# Nanobody recognition of a bacterial STAS/SEC14 domain-containing protein

The target is a bacterial STAS/SEC14 domain-containing protein.

Target sequence: MDVEIDLESAIALVDVGEASSTTEIINAIEALLAHPDYVDGMDSIFDYSRCDFSKLSAENLKSVAHFLVPHLPRLAKRINLVVGRDLEYGLARMYGVYAEDIAPRERHIFRDIGSAREWFLSNKQA

Starting nanobody, numbered sequentially rather than by an antibody scheme: QVQLVESGGGLVQPGRSLRLSCAASGYTISNKLMAWYRQAPGKQRELVASIFLEDMFDYADSVKGRFTISRDNGKNTVYLQMNSLKPEDTAVYYCNVDDNKYWGQGTQVTVSS

Co-folded model of the target and the binder:
């Protein structure tokens, strides 16, 4: 798991690696918030493309959303998620459904990092 | 070649029920996000319901409590049970796989007295 912040574009990239649990997802979020170059509200990309979340349940997804609530003032208003497999794509879509009422944020799902980064560059924050 | 074939549409009176089916061929749906969309004349296509795996569902507010999406992976088929139909449910209903990747041809549902 690695956090890279591009100060010129003001985009954070979190490479979650080969994670499989909600604990690892939460750890990645905490690592982003603890990064010395992180600026509150910074546009963020979370790369889950090498993750295997086949064991996560609806309740697990909701627990991640609840974890976000006290952190929302610091988290990005816009987050781009990168997924590799159809399974993680479906989980990311359902997470968005559950999270909309708990910890609402603008969420987008991509299949590669390049597209996720280009979206932010084409839709710069005011 | 992937094909999605919807069936079960028709003309019904308000308050009645219909069950739509979407049979998939050339594509295994068991671990895919499956959805029903509908489009009324002059309106944009809208999500009605989606299902992922066995137990993750999403429903449009206008159909919650009346419609139930389900799947039978052995038959590679997705269903939409539509109860307590209203004139506002009149539309062409489309089966969709994997968030707009594959679409069926649609089946007409008309609810009128």
């Amino acid at each position: 798991m690695d956090v890279e912040i591009d100060l010129e574009s003001a985009i954070a990239l979190v490479d979650v690696g080969e994670a499989s649990s909600t604990t690892e997802i939460i750890n990645a979020i905490e690592a982003l918030l603890a990064h010395p170059d992180y600026v509150d509200g910074m546009d963020s990309i979370f790369d889950y493309s090498r993750c295997d979340f086949s064991k996560l349940s609806a309740e697990n997804l909701k627990s991640v959303a609840h974890f976000l609530v006290p952190h929302l003032p610091r988290l990005a208003k816009r987050i781009n998620l990168v997924v590799g497999r159809d399974l993680e794509y479906g989980l990311a879509r359902m997470y968005g459904v559950y999270a909309e009422d708990i910890a609402p944020r603008e969420r987008h799902i991509f299949r590669d990092i390049g597209s996720a980064r280009e979206w932010f560059l084409s839709n710069k924050q005011a | 070649q992937v094909q999605l074939v919807e069936s079960g549409g028709g003309l019904v009176q308000p308050g009645r029920s219909l069950r739509l089916s979407c049979a998939a061929s050339g594509y295994t749906i068991s671990n895919k996000l499956m959805a029903w969309y509908r489009q009324a004349p002059g309106k944009q296509r809208e999500l009605v319901a989606s299902i992922f795996l066995e137990d993750m569902f999403d429903y449009a507010d206008s159909v919650k409590g009346r419609f139930t999406i389900s799947r039978d992976n052995g038959k590679n088929t997705v269903y939409l049970q539509m109860n307590s139909l209203k004139p506002e449910d009149t539309a062409v209903y489309y089966c969709n796989v994997d968030d707009n990747k594959y679409w069926g041809q649609g089946t007409q549902v008309t609810v009128s007295s």

All structures and outcomes described here come from computation, not from experiment.

## Mutant 1: K32Y/L33W/D98W/D99G

K32Y/L33W/D98W/D99G ranks far below the starting design, which serves as the current lead. In that design, Lys32 of CDR1 forms a salt bridge with target Asp86, and Leu33 rests against target Arg93. In CDR3, Asp98 pairs with target Arg111 but lies near the like charge of Asp86, while Asp99 hydrogen-bonds to target Tyr89 and pairs with Arg93.

The mutant cannot be placed reliably on the target. Losing these charge pairs while adding bulky rings is a plausible cause, though no single edit can be blamed.

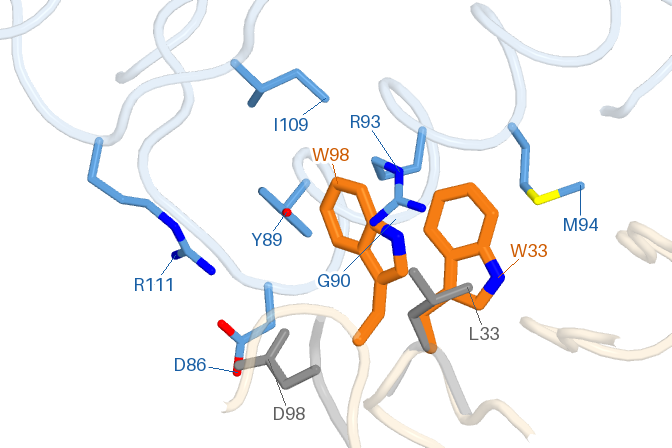
D98W and L33W laid onto the earlier pose near target Asp86, Tyr89, Arg93 and Arg111, with old side chains in gray, new ones in orange and target residues in blue. Here and below, any dashes link polar atoms that lie close in one sampled model; the description keeps to bonds found in a majority of the models.

## Mutant 2: F52Y/D98W

F52Y/D98W underperforms the current lead in silico. The binder's Phe52, in CDR2, lies on a nonpolar helical surface formed by target Leu87, Gly90, Leu91 and Met94. Tyrosine would bring a hydroxyl to this patch, possibly without a hydrogen-bonding partner, and Trp98 again gives up the salt bridge to target Arg111. With no dependable pose, both explanations remain conjecture.

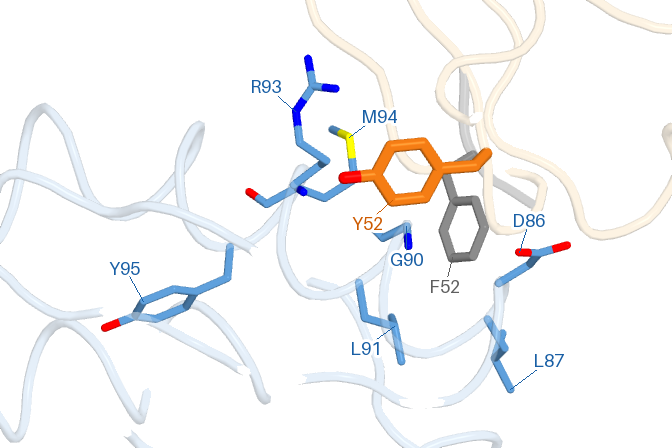
F52Y superimposed on the earlier pose, beside target Leu87, Gly90, Leu91 and Met94.

## Mutant 3: K32H

K32H is predicted to improve binding and becomes the current lead. The binder's His32 still touches target Asp86, but through a hydrogen bond in place of the salt bridge. Elsewhere, binder Lys101 takes up a salt bridge with Asp86, Asn31 meets target Leu87, and Asp98 settles against target Tyr89. The compact imidazole may serve Asp86 while letting neighboring residues approach.

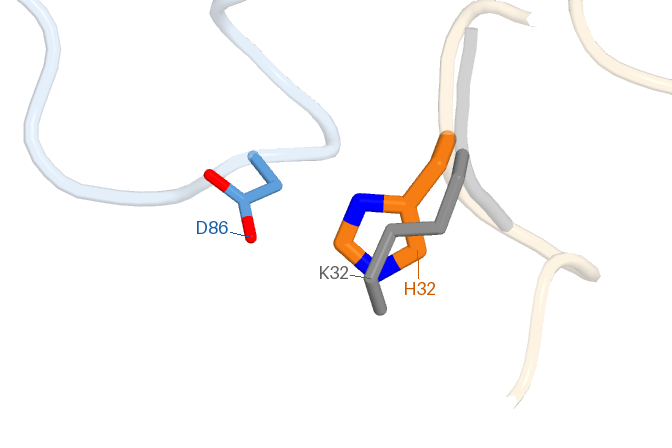
K32H next to target Asp86.

## Mutant 4: Y27N/N31A/S50G/D98S

Y27N/N31A/S50G/D98S ranks much lower than the current lead. Before the edits, binder Tyr27 and Ser50 only graze target Asp86 and Met94, respectively, while Asn31 contacts target Leu87 and Asp98 contacts target Tyr89. Every replacement is smaller, and no trustworthy pose emerges. The combined trimming may remove too much contact surface or loop support, outweighing any relief of the repulsion between binder Asp98 and target Asp86.

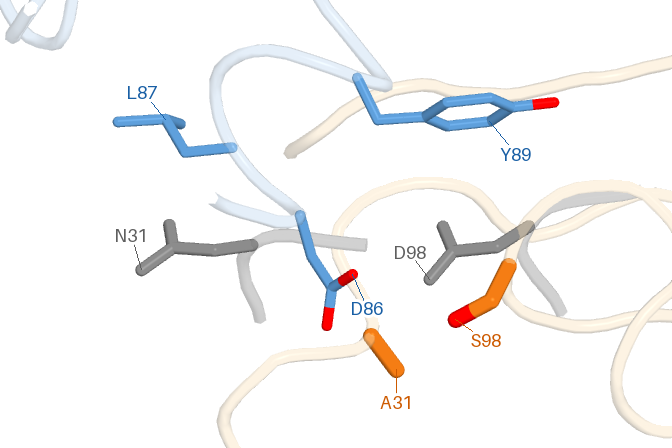
D98S and N31A overlaid on the earlier pose, with target Asp86, Leu87 and Tyr89.

## Mutant 5: N31Y

N31Y is predicted to impair binding. Tyrosine at this CDR1 position leans on target Leu87, just as asparagine does. The larger ring finds no new partner, and the contacts do not explain the decline.

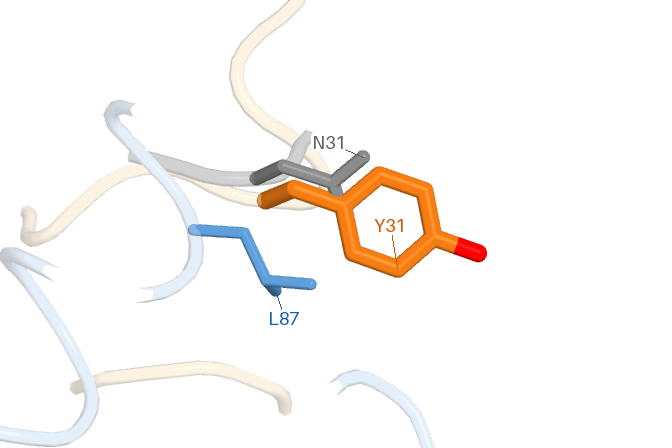
N31Y beside target Leu87.

## Mutant 6: F52W/D55L

F52W/D55L underperforms the current lead by a wide margin, and its placement is uncertain. The edits replace the binder's Phe52, seated over target Gly90 among Leu87, Leu91 and Met94, and its Asp55, which only brushes target Tyr98. An indole may be too large for the phenyl ring's seat. Alternatively, losing the aspartate may disturb the CDR2 turn.

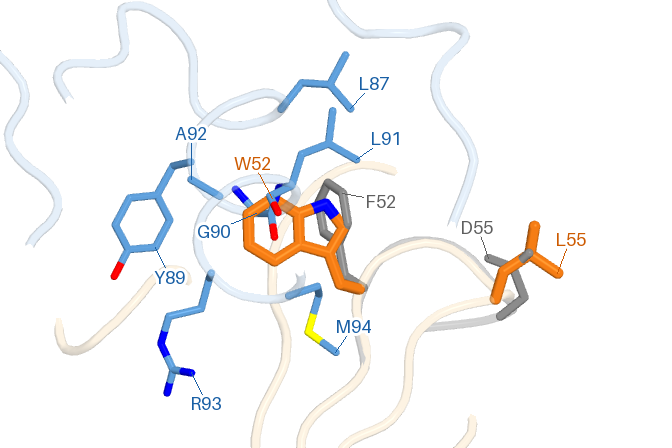
F52W and D55L placed on the earlier pose, near target Leu87, Gly90, Leu91 and Met94.

## Mutant 7: L33I/F52Y

L33I/F52Y also ranks far lower, without a credible pose. Isoleucine moves the branch point of the binder side chain facing target Arg93, while tyrosine again adds a hydroxyl at the nonpolar patch around target Leu91. Every mutant so far that replaces binder Phe52 has lost ground. This suggests a close fit for phenylalanine, although each also carries a second edit.

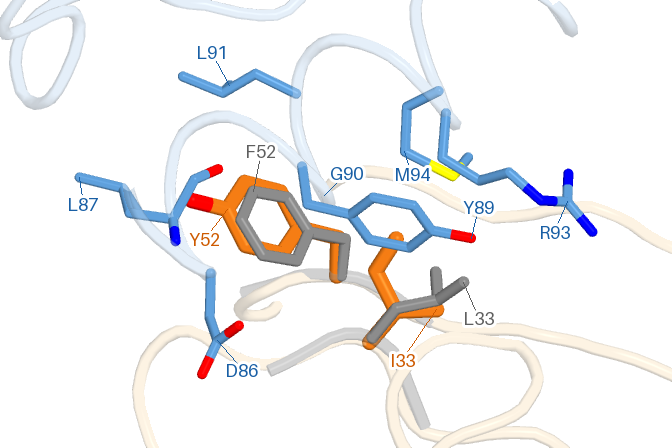
F52Y and L33I mapped onto the earlier pose, with target Leu87, Leu91, Arg93 and Met94.

## Mutant 8: L33F

L33F outperforms the current lead in silico and replaces it. Where the binder's leucine reaches only target Arg93, phenylalanine also covers Met94 and Val97. Binder Tyr37 gains a hydrogen bond to Arg93, while the Asn31 contact with target Leu87 and the Lys101 salt bridge with target Asp86 disappear. Broader nonpolar coverage of the helix appears to be worth more than those losses.

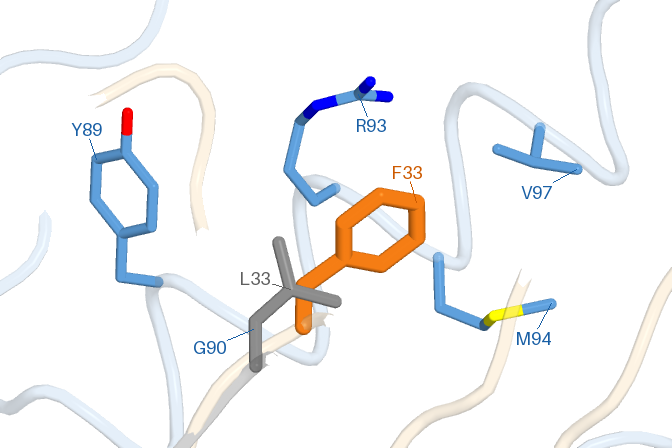
L33F alongside target Arg93, Met94 and Val97.

## Mutant 9: N100D

N100D leaves the ranking essentially unchanged and is not kept. Neither asparagine nor aspartate at this CDR3 position holds a steady contact with the target. Binder Leu47 gains a contact with target Val97 and Tyr37 loses its hydrogen bond to target Arg93, shifts that may offset each other.

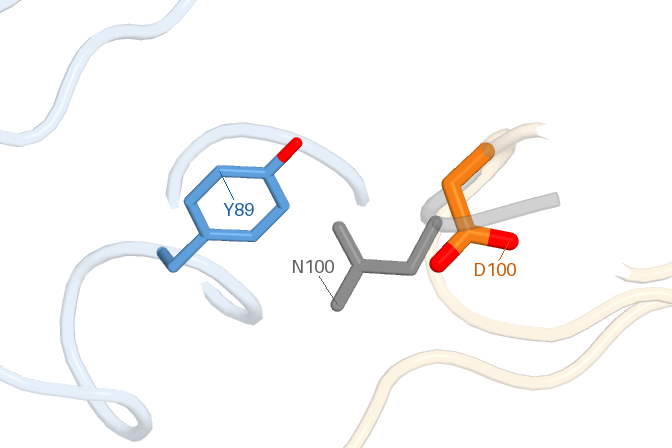
N100D with target Tyr89.

## Mutant 10: N31Y/S50V/M56H/D58E

N31Y/S50V/M56H/D58E is predicted to impair binding severely. In the current lead, Met56 of CDR2 reaches target Ser57, Ala58, Leu61, Leu91 and Met94. Histidine adds hydrogen bonds to target Tyr98 and the Leu56 backbone, but no longer reaches Leu61. Binder Val50 meets target Met94 and Val97 more fully than serine does, Glu58 keeps the contact with Val97, and Tyr31 touches target Leu87.

A polar ring may be a poor substitute for flexible methionine in this largely hydrophobic recess, even with new hydrogen bonds. N31Y is unfavorable by itself, however, so the loss cannot be assigned to M56H alone.

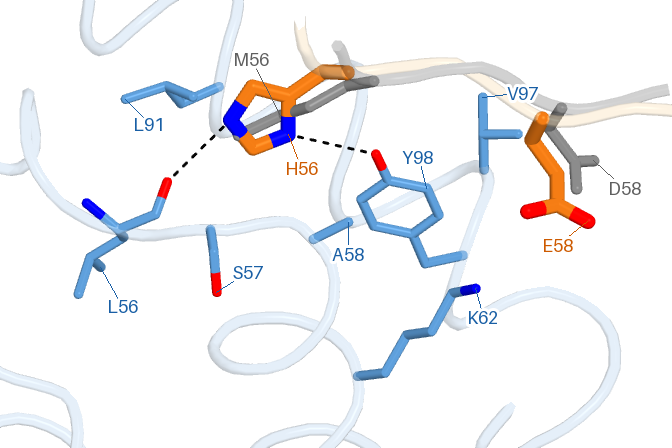
M56H and D58E among target Leu56, Ser57, Ala58, Leu91, Val97 and Tyr98.

## Mutant 11: S50A/D98Q

S50A/D98Q ranks higher and becomes the current lead. The binder's Ala50 sits against target Met94 and Val97, which serine only skims. Gln98 keeps the contact with target Tyr89. In place of Asp98's backbone hydrogen bond to that residue, it bonds to the backbone of target Asp86 and, through its own backbone, to target Arg93.

Binder Asn96 also gains a hydrogen bond to Arg93, and Leu47 contacts target Val97. Binder Asp99 gives up its salt bridge with Arg93 and rests on Tyr89. Removing a hydroxyl from a nonpolar contact and a negative charge from the vicinity of Asp86 could each help, but their shares are unresolved.

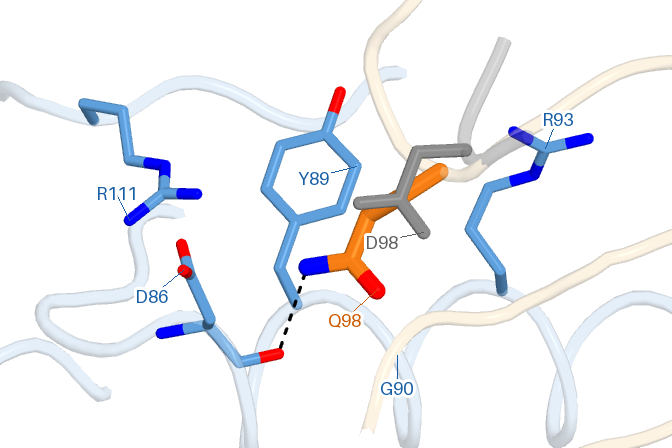
D98Q with target Asp86, Tyr89, Gly90 and Arg93.

## Mutant 12: E54D/D58F

E54D/D58F performs on a par with the current lead and is not carried forward. Binder position 54 has no lasting contact with either side chain, and Phe58 touches the same target residues as aspartate, Val97 and Tyr98. The binder's own Val97 gains a backbone hydrogen bond to target Arg93 and Gln98 engages target Gly90, while Asp99 leaves target Tyr89. An aromatic ring seems to be tolerated at position 58, without a clear benefit here.

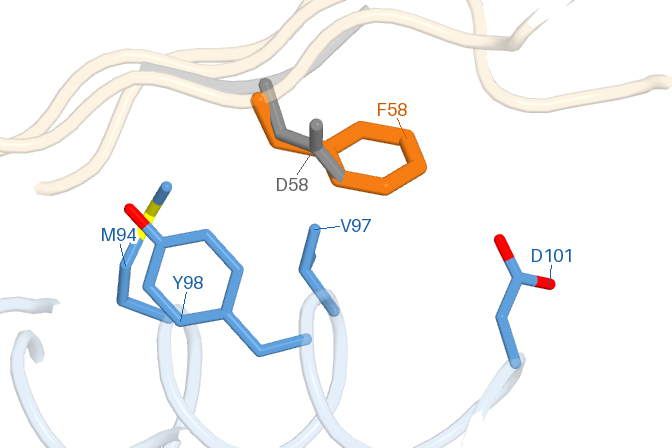
D58F near target Met94, Val97, Tyr98 and Asp101.

## Mutant 13: F33L/M56I/D58L/Q98D

F33L/M56I/D58L/Q98D underperforms heavily in silico and yields no reliable pose. Two edits reverse earlier changes, removing the binder's phenyl ring from target Arg93, Met94 and Val97 and returning a negative charge near target Asp86. Shorter, branched Ile56 may not follow methionine's path toward target Leu61, and Leu58 alters the contact with target Val97 and Tyr98. The individual costs cannot be separated.

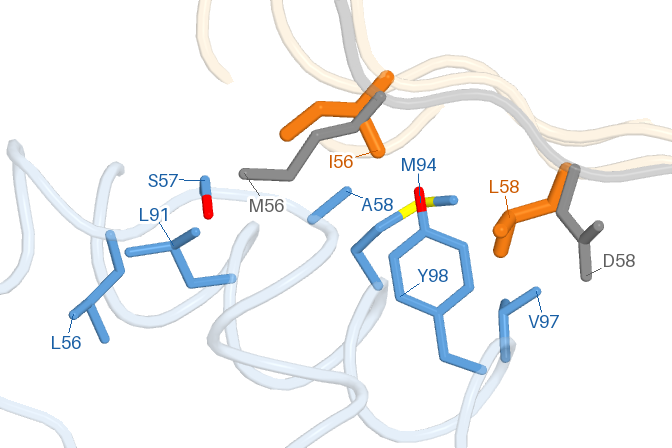
M56I and D58L laid onto the earlier pose, near target Ala58, Leu91, Met94, Val97 and Tyr98.

## Mutant 14: N100D

N100D, now made in the lead containing Ala50 and Gln98, again ranks about level and is set aside. The binder's aspartate makes glancing contact with target Tyr89 and Arg93, where asparagine has no stable partner. No salt bridge forms, which may be why the complementary charge brings no gain.

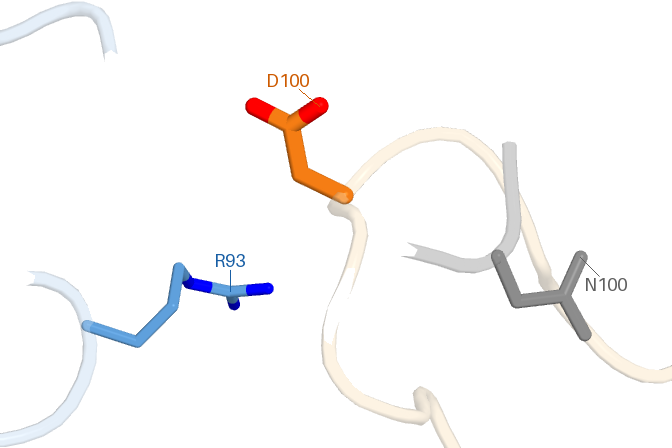
N100D near target Arg93, with the old binder laid onto the new pose.

## Mutant 15: F33S/A50R

F33S/A50R is predicted to weaken binding greatly. Binder Phe33 and Ala50 both cover target Met94 and Val97 in the current lead. The mutant adopts a different pose, with Arg50 against target Leu87 and Ser33 scarcely reaching it. Removing the ring and introducing a long, charged side chain probably makes this face of the nanobody incompatible with the hydrophobic patch.

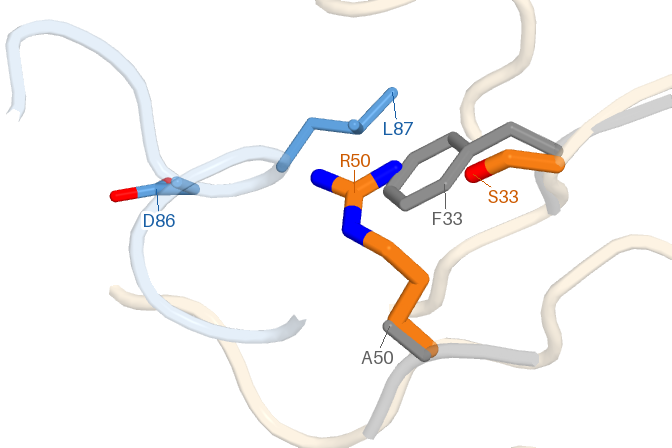
F33S and A50R with target Asp86 and Leu87, the old binder overlaid on the new pose.

## Mutant 16: D99G

D99G ranks below the current lead. The binder's Asp99 lies against target Tyr89, whereas glycine makes only marginal contact with Tyr89 and Arg93. Neighboring Gln98 also loses its backbone hydrogen bond to Arg93. Glycine may cost both side-chain contact and the loop rigidity that holds that bond in place.

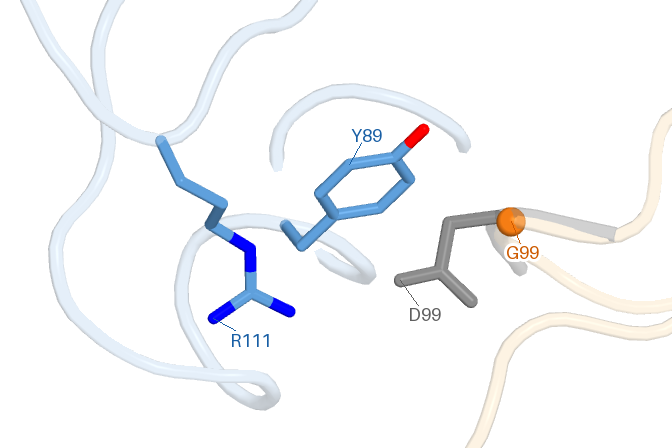
D99G with target Tyr89 and Arg111.

## Mutant 17: N31M/L53G/D58F/N100D

N31M/L53G/D58F/N100D outperforms the current lead in silico and takes its place. Binder Met31, like the asparagine before it, has no steady contact, and Gly53 gives up leucine's contact with target Leu87. Phe58 stays against target Val97 and Tyr98, and Asp100 just grazes target Arg93.

The gains occur at unedited binder positions: His32 now contacts target Leu87, and Phe33 extends over target Gly90. Meanwhile, His32 loses its hydrogen bond to target Asp86, and Asp99 leaves target Tyr89. Removing Leu53 may let CDR1 settle closer to the helix. D58F and N100D showed no benefit in earlier mutants, but no edit is isolated here, and they may act differently in combination.

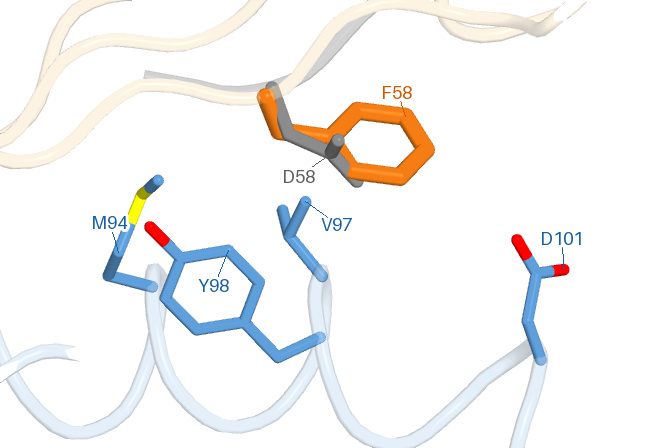
D58F beside target Met94, Val97, Tyr98 and Asp101.

## The final design

Mutant 17 is the best design overall. It carries N31M/K32H/L33F/S50A/L53G/D58F/D98Q/N100D, ranks far above the starting nanobody and has a confidently predicted interface.

Final sequence: QVQLVESGGGLVQPGRSLRLSCAASGYTISMHFMAWYRQAPGKQRELVAAIFGEDMFFYADSVKGRFTISRDNGKNTVYLQMNSLKPEDTAVYYCNVQDDKYWGQGTQVTVSS

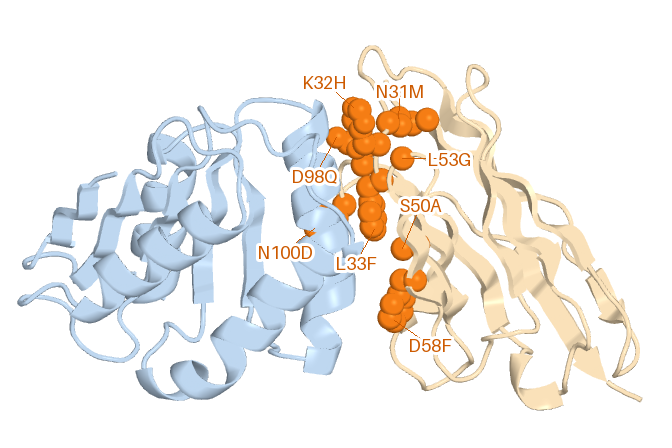
The final complex, with the target in pale blue, the binder in pale orange and side chains that differ from the start as orange spheres.

## What the target asks of a binder

The predictions favor nonpolar coverage of the helical surface formed by target Leu87, Gly90, Leu91, Met94 and Val97. Phenylalanines at binder positions 33 and 52 provide the core, with the evidence most direct for Phe33. A small Ala50 and framework Leu47 add to it, and flexible Met56 reaches toward target Ala58 and Leu61. At the edge, binder Phe58 lies on target Val97 and Tyr98, though aspartate also serves there, and the backbone of Phe57 hydrogen-bonds to Tyr98.

Around target Asp86, Tyr89 and Arg93, the models favor largely neutral, polar partners: histidine at binder position 32, glutamine at 98 and asparagine at 96. Salt bridges appear dispensable, since the final interface retains none of the original ones.

The predictions disfavor Tyr31 and Gly99 in the binder, each tested alone. With less certainty, because the edits came in groups, they also argue against replacing Phe52 or Met56, shrinking Phe33, placing a large charged residue at position 50, or returning an acid to position 98.